Reading an antibody interface on a bacterial thioredoxin

The target is thiol reductase thioredoxin from Oceanospirillaceae: MDNTDIRLSSNGHSYPQPLAVAWFSARWCAPCKQLAPIIDRIKSAYQDRLHIEKIDVDDQPELAAEFGVRAVPTLVLISRKKVLSFTVGATPYSELSQWIDRYLDESGN

The starting binder is an antibody Fv with a heavy chain (HC) and a light chain (LC): VH: QVQLQQPGTELVKPGASVKLSCKASGYTFTNYLMHWVKQRPGQGLEWIGHIFPKKGRTNYNEKFKRMATLTVDKSSSTAYMQLSSLTSEDSAVYYCARDVFDGGPLTEYWGQGTSVTVSS VL: EIQMTQTTSSLSASLGDRVTISCRASQDIFKLLNWYQQKPDGTVKLLIYYASKLESGVPSRFSGSGSGTDYSLTISNLEQEDIATYFCQQSRSYPLTFGGGTKLEIK

Predicted complex (target, then binder):
Amino acid sequence: MDNTDIRLSSNGHSYPQPLAVAWFSARWCAPCKQLAPIIDRIKSAYQDRLHIEKIDVDDQPELAAEFGVRAVPTLVLISRKKVLSFTVGATPYSELSQWIDRYLDESGN
Amino acid sequence: QVQLQQPGTELVKPGASVKLSCKASGYTFTNYLMHWVKQRPGQGLEWIGHIFPKKGRTNYNEKFKRMATLTVDKSSSTAYMQLSSLTSEDSAVYYCARDVFDGGPLTEYWGQGTSVTVSS
Amino acid sequence: EIQMTQTTSSLSASLGDRVTISCRASQDIFKLLNWYQQKPDGTVKLLIYYASKLESGVPSRFSGSGSGTDYSLTISNLEQEDIATYFCQQSRSYPLTFGGGTKLEIK
């Protein structure tokens, strides 16, 4: 069975961007708070090229299980139908930017 | 006790298909990714792909996408891998392994492997 | 695709020795690196995850270290049961990839 597009919420809403980041977080997670302003910078820099969805692992445990996520913060890089790569822990902007850029060319920008 | 039970051997003719099984016990089957790994004799390990049993969502190594198909039977807690159009180069041991993601995809528990021999 | 290299394919050591097995990634994998032990009977067991974290039930004589592209597994006080092949595996990106393995033999 070919996979359908990967959905990042319980509502199953699709997104137009070719690349997405699933941001697994929790309210009790101090390092997740450090990541938030960095994600805001990523959103600003990538705009229409990247969808970012914040997922609370306590609110959506089935989604965390689907991606095999048991630690927070975890960022999962997704091309429409495929999980591509992972980053775990609070991560500097430059590392996240380089990570995303590596896959933008493969997804067609 | 987490256990992944695989048959020990399969003998297959060239050009045929085989469906390998991996019966899980000791945990909630639908809550964990199941991986499949190939090891040719005297060689290293190659990741084939994984499946999320609850939704049937798969992710394949592109190298194996044309010949391997991953499925599950949730009622029997069994994962399957079908290998198609086999050649002698597909003779190998095939492992299933359960994922526990903590710092990246992590294969914590492995089956004993199924030795597949492709010969005329 | 991230390539994992274990330059030493075979290693001999004496009981009680300390041995180090190396693993190199073709790009930074940010400590998303696991070590596995494969016994001669084919049994595979996770030893180390996230480069340095010891899996439950694994003897403390096993340890892992490294960052960036260079990682190592150290076995102190080598025991007979440590006869095995050791594989590194990166979890940074799909496809998941393994090193070629290092076969450890005891003199």

Binder residues carry an HC or LC label and are numbered sequentially along each chain, not by an antibody scheme. All structures and outcomes here come from computation, not from experiment.

The HC covers a target helix and the loop after it. HC Phe52 rests on target Ala65 and Glu66, HC Lys55 and Arg57 form salt bridges with that glutamate, and HC Phe101 lies along target Gly68 to Arg70. The LC meets a target strand, where LC Arg92 and Tyr94 make backbone hydrogen bonds to Phe86 and Leu84, respectively. Each candidate is compared with the parent, the best design so far.

LC Tyr50 grazes target Val88, while LC Tyr94 packs against target Val83 and Phe86. Does LC Y50I/Y94W give better affinity than the parent has?

Prediction: No, far poorer affinity. The candidate has no reliable pose. One mutation shrinks a peripheral side chain and the other enlarges a closely packed one, but this comparison cannot separate their effects.

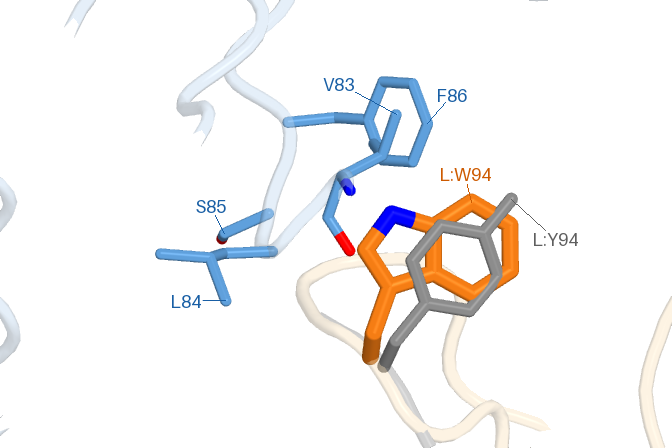
LC Y94W, overlaid on the parent's pose near target Val83 to Phe86, with the old side chain gray, the new one orange and target residues blue. Dashes in these pictures mark polar contacts in a single prediction; the text goes by what most predictions agree on, which may be fewer bonds.

HC Arg57, in CDR-H2, pairs with target Glu66, touches Ile6 and hydrogen-bonds to the backbone of Thr4 and Asp5. Is HC R57K expected to increase affinity?

Prediction: No, a large decrease is expected. The model finds no dependable placement. Lysine keeps the charge, so the loss probably reflects arginine's longer reach and its flat guanidinium group, which can engage several partners at once.

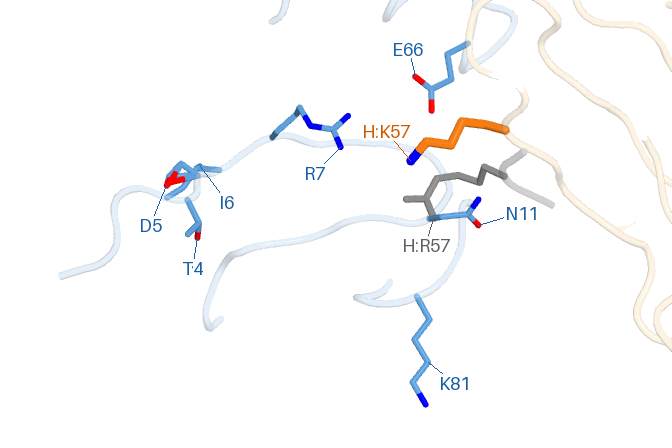
HC R57K with target Thr4, Asp5, Ile6 and Glu66 among the residues shown.

HC Gly103, in CDR-H3, only brushes target Val88. Does HC G103D improve complementarity at the interface?

Prediction: No, binding worsens. The pose becomes uncertain. Aspartate may put a charge too near the nonpolar valine, or restrict a loop that needs glycine's flexibility.

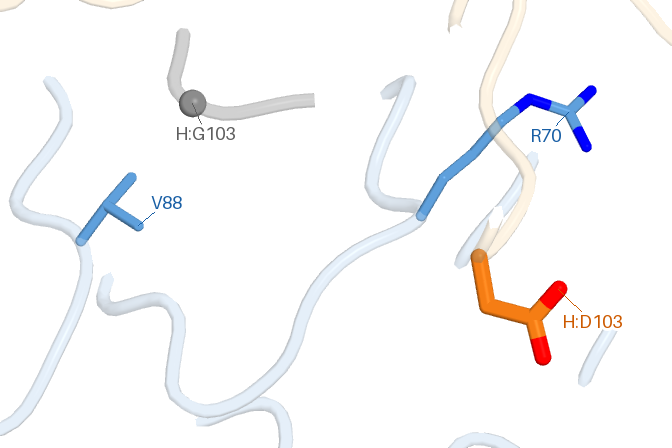
HC G103D, overlaid on the parent's pose beside target Arg70 and Val88.

LC Arg92, in CDR-L3, hydrogen-bonds to target Ser85, Phe86 and Thr87 and lies against Trp99. In deciding what to keep, should we expect LC R92F to bind worse than the parent?

Prediction: Yes, much worse. No convincing complex emerges. Phenylalanine could in principle pack against tryptophan, but its ring cannot supply the side-chain hydrogen bonds that likely help hold this loop to the strand.

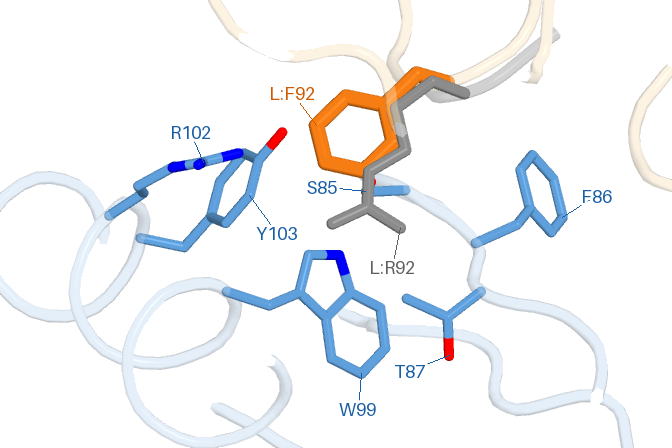
LC R92F with target Ser85 to Thr87, Trp99, Arg102 and Tyr103.

LC Ser93 sits against target Ser85. Might LC S93V be expected to bind more poorly?

Prediction: Yes, poorer binding is expected. The binder's position is no longer well defined. Valine removes a hydroxyl and adds a branch, which may suit this close, polar spot poorly.

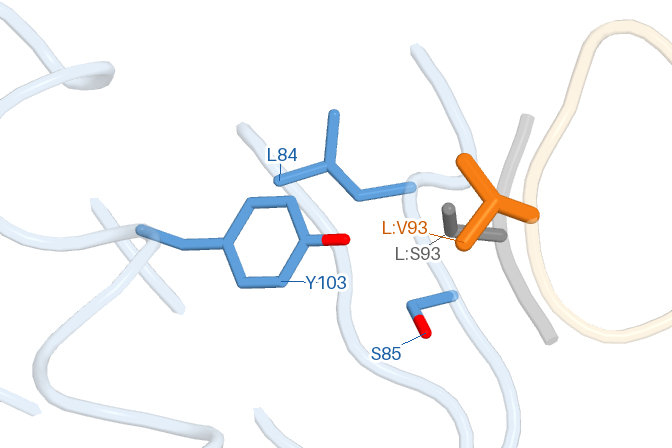
LC S93V near target Leu84, Ser85 and Tyr103.

LC Ser91 makes only glancing contact with target Phe86. Relative to the parent, is LC S91F a tighter or a looser binder?

Prediction: Neither, as affinity is about the same. The new ring also just skims target Phe86. Elsewhere, LC Tyr50 settles onto target Val88, while HC Lys54 loses its salt bridge with target Glu62. The added bulk seems tolerated without finding much to grip, and the parent is retained.

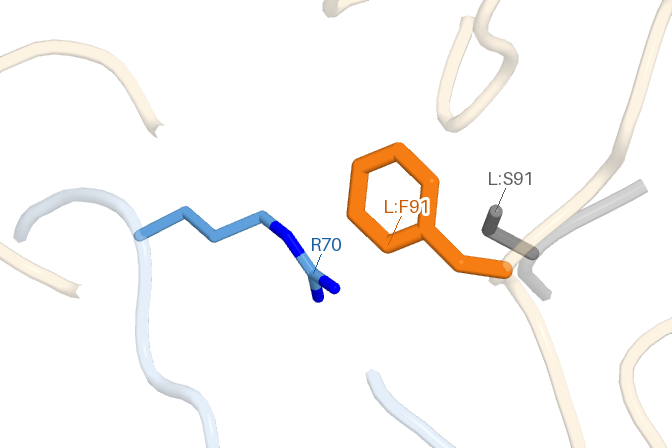
LC S91F with target Arg70.

LC Tyr94 spans target Val83 and Phe86 while its backbone bonds to target Leu84. Does LC Y94W alone give better affinity than the parent has?

Prediction: No, far poorer affinity. Again there is no trustworthy pose. The larger indole may not fit while the backbone stays paired with the strand. This mutation is enough to account for the earlier double mutant's decline, leaving the effect of LC Y50I unknown.

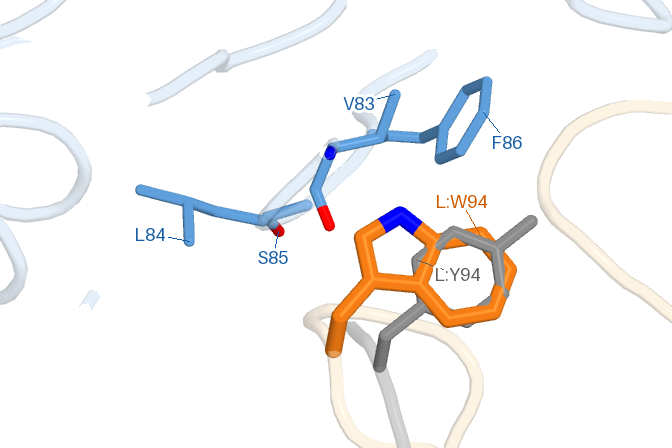
LC Y94W beside target Val83, Leu84, Ser85 and Phe86.

HC Leu33, in CDR-H1, lightly touches target Ala65 through Gly68. Is HC L33W expected to increase affinity?

Prediction: No, a large decrease is expected. The complex cannot be placed with confidence. Light contact need not mean spare room, and tryptophan probably crowds the end of the target helix.

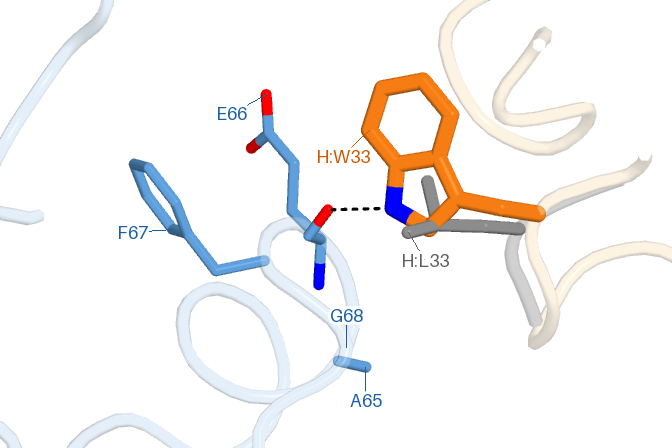
HC L33W facing target Ala65, Glu66, Phe67 and Gly68.

LC Leu32 packs against target Phe86 and Val88, and LC Tyr50 grazes the same valine. Does LC L32V/Y50R improve complementarity?

Prediction: Yes, binding improves. Neither new residue keeps a steady contact with the target. Instead, HC Phe101 gains target Val88 and HC Leu33 gains target Gly68. HC Arg57 leaves target Thr4 to Ile6 and packs against Glu66, so its value probably does not rest on those N-terminal contacts.

The LC changes may let the HC seat more closely, though neither mutation can be credited alone. Both are carried forward in the new parent.

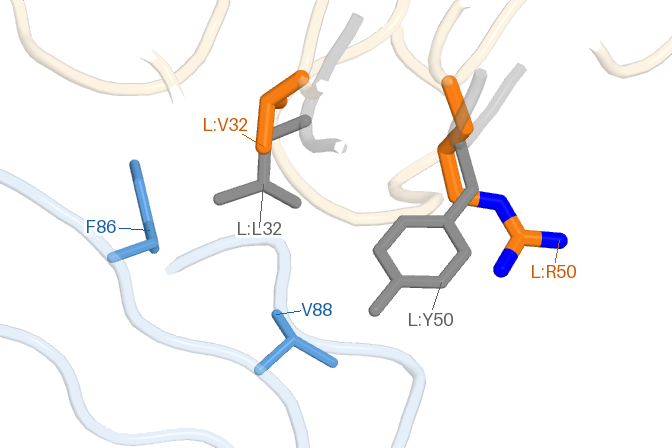
LC L32V/Y50R with target Phe86 and Val88.

LC Phe30, in CDR-L1, rests on target Glu95. For the purpose of choosing designs, should LC F30A bind worse than the parent?

Prediction: No, it should bind better. Alanine makes no lasting target contact, and HC Lys55 stops packing against target Glu66 but keeps its salt bridge. A nonpolar ring may have been a poor neighbour for a carboxylate that favors water, although lost contacts alone do not explain the gain. This candidate becomes the parent.

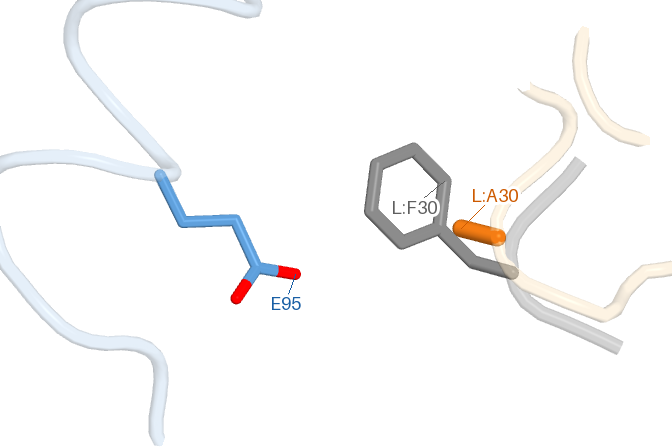
LC F30A near target Glu95.

In this parent, LC Ser93 hydrogen-bonds to target Ser85 and Tyr103. Might LC S93K be expected to bind more poorly?

Prediction: Yes, much poorer binding is expected. No reliable pose is found. Lysine can donate hydrogen bonds, but is probably too long to reproduce serine's. Together with the valine result, this suggests a site suited to a small polar group.

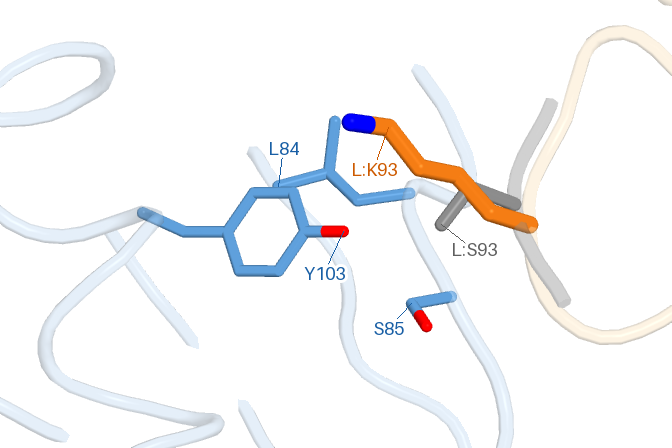
LC S93K with target Leu84, Ser85 and Tyr103.

HC Glu108, in CDR-H3, has no persistent contact with the target. Is HC E108K a tighter or a looser binder than the parent?

Prediction: Tighter. Lysine makes no steady contact either, so the contacts offer no explanation. Reversing the charge might alter long-range electrostatics or the shape of the loop. The mutation joins the parent.

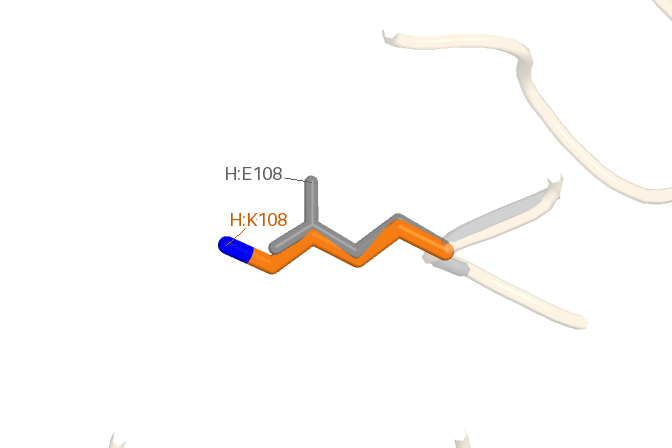
HC E108K, with no target residue near enough to be drawn.

HC Gly104 lies at the edge of contact with target Val88. Does HC G104Y give better affinity than the parent has?

Prediction: No, far poorer affinity. Tyrosine does pack against target Phe86, and HC Phe101 picks up target Ala65. However, HC Phe101 loses target Val69, HC Leu33 loses target Gly68, and HC Asn31 loses its backbone hydrogen bond to target Arg70. The new ring appears to gain its contact by displacing the HC from the target loop.

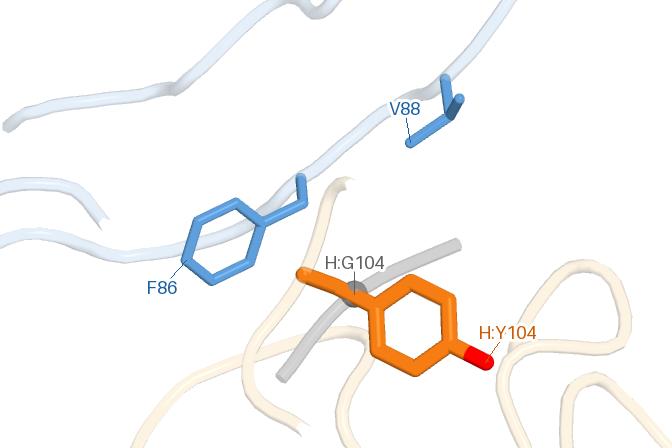
HC G104Y beside target Phe86 and Val88.

HC Pro105 packs against target Phe86. Is HC P105D expected to increase affinity?

Prediction: No, a large decrease is expected. The binding pose is left unresolved. Aspartate would put a charge against an aromatic ring and remove proline's backbone constraint, and either could be costly.

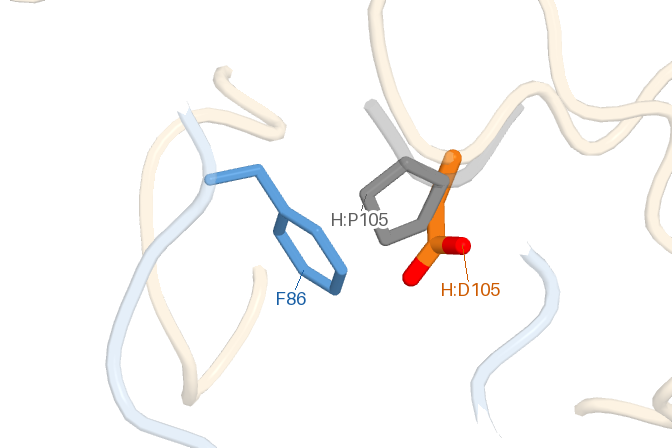
HC P105D, overlaid on the parent's pose next to target Phe86.

At that same contact between HC Pro105 and target Phe86, does HC P105F improve complementarity?

Prediction: No, binding worsens greatly. This candidate also lacks a dependable pose. Since both a charged and an aromatic replacement fare badly, nonpolar character alone seems insufficient, and proline's compact, rigid shape is the likelier requirement.

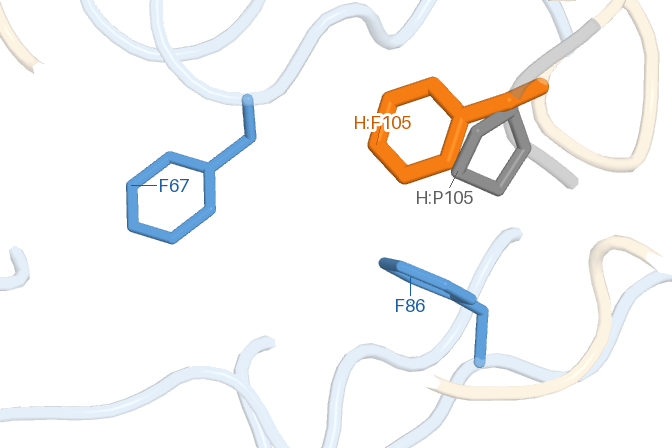
HC P105F with target Phe67 and Phe86.

HC Phe101 now touches target Gly68, Val69, Arg70, Thr74, Phe86 and Val88, while LC Ser93 bonds to target Ser85 and Tyr103. Weighing which to keep, should HC F101Y/LC S93E bind worse than the parent?

Prediction: Yes, much worse. The tyrosine keeps target Gly68 to Arg70 but loses Thr74, Phe86 and Val88. The glutamate touches both of serine's partners but hydrogen-bonds only to target Tyr103. HC Leu33 also loses target Gly68, and packing on target Glu66 passes from HC Arg57 to HC Lys55. A hydroxyl may be unwelcome in the largely nonpolar pocket, and glutamate may be too long for its site, but their shares cannot be separated.

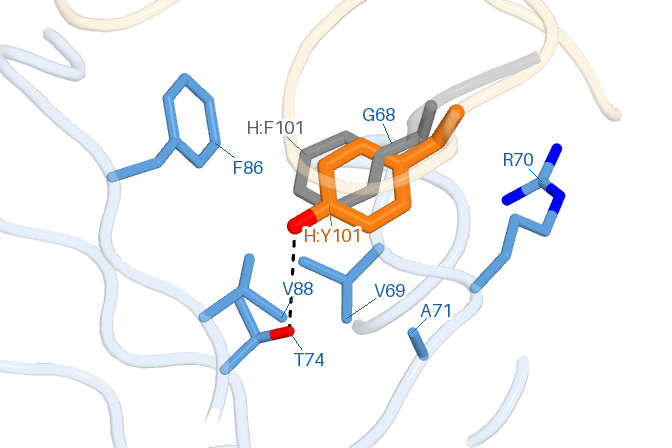
HC F101Y with target Gly68 to Ala71, Thr74, Phe86 and Val88.

The best design combines LC F30A/L32V/Y50R with HC E108K. It has a confidently modelled interface and is predicted to bind far better than the starting design.

Its sequence is: VH: QVQLQQPGTELVKPGASVKLSCKASGYTFTNYLMHWVKQRPGQGLEWIGHIFPKKGRTNYNEKFKRMATLTVDKSSSTAYMQLSSLTSEDSAVYYCARDVFDGGPLTKYWGQGTSVTVSS VL: EIQMTQTTSSLSASLGDRVTISCRASQDIAKVLNWYQQKPDGTVKLLIYRASKLESGVPSRFSGSGSGTDYSLTISNLEQEDIATYFCQQSRSYPLTFGGGTKLEIK

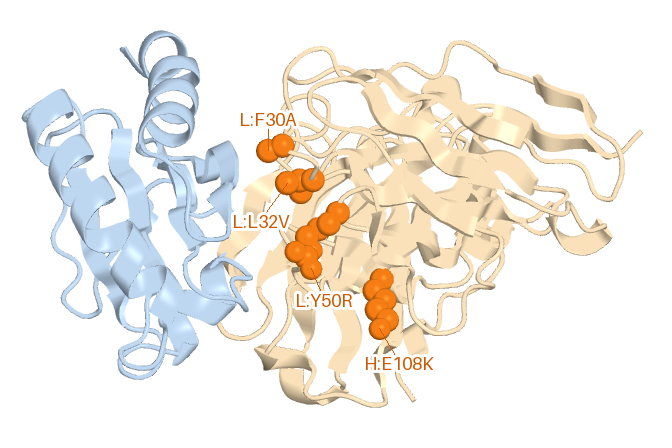
The final complex, with the target pale blue, the binder pale orange and the side chains that differ from the start as orange spheres.

The predictions favor a binder that holds both the target's Val83 to Val88 strand and its Ala65 to Arg70 segment. Along the strand, they favor arginine at LC 92 for hydrogen bonding, a small polar serine at LC 93, and tyrosine over tryptophan at LC 94. Across the two regions, they support keeping the nonpolar ring of HC Phe101, with flexible glycines at HC 103 and 104 and a compact proline at HC 105 against target Phe86. Near target Glu66, they prefer arginine to lysine at HC 57 and leucine to tryptophan at HC 33.

At the margins, the predictions favor alanine at LC 30, valine at LC 32 together with arginine at LC 50, and lysine at HC 108, none of which steadily touches the target. They argue against adding bulk at the snug central positions or placing aspartate beside target Phe86 and Val88.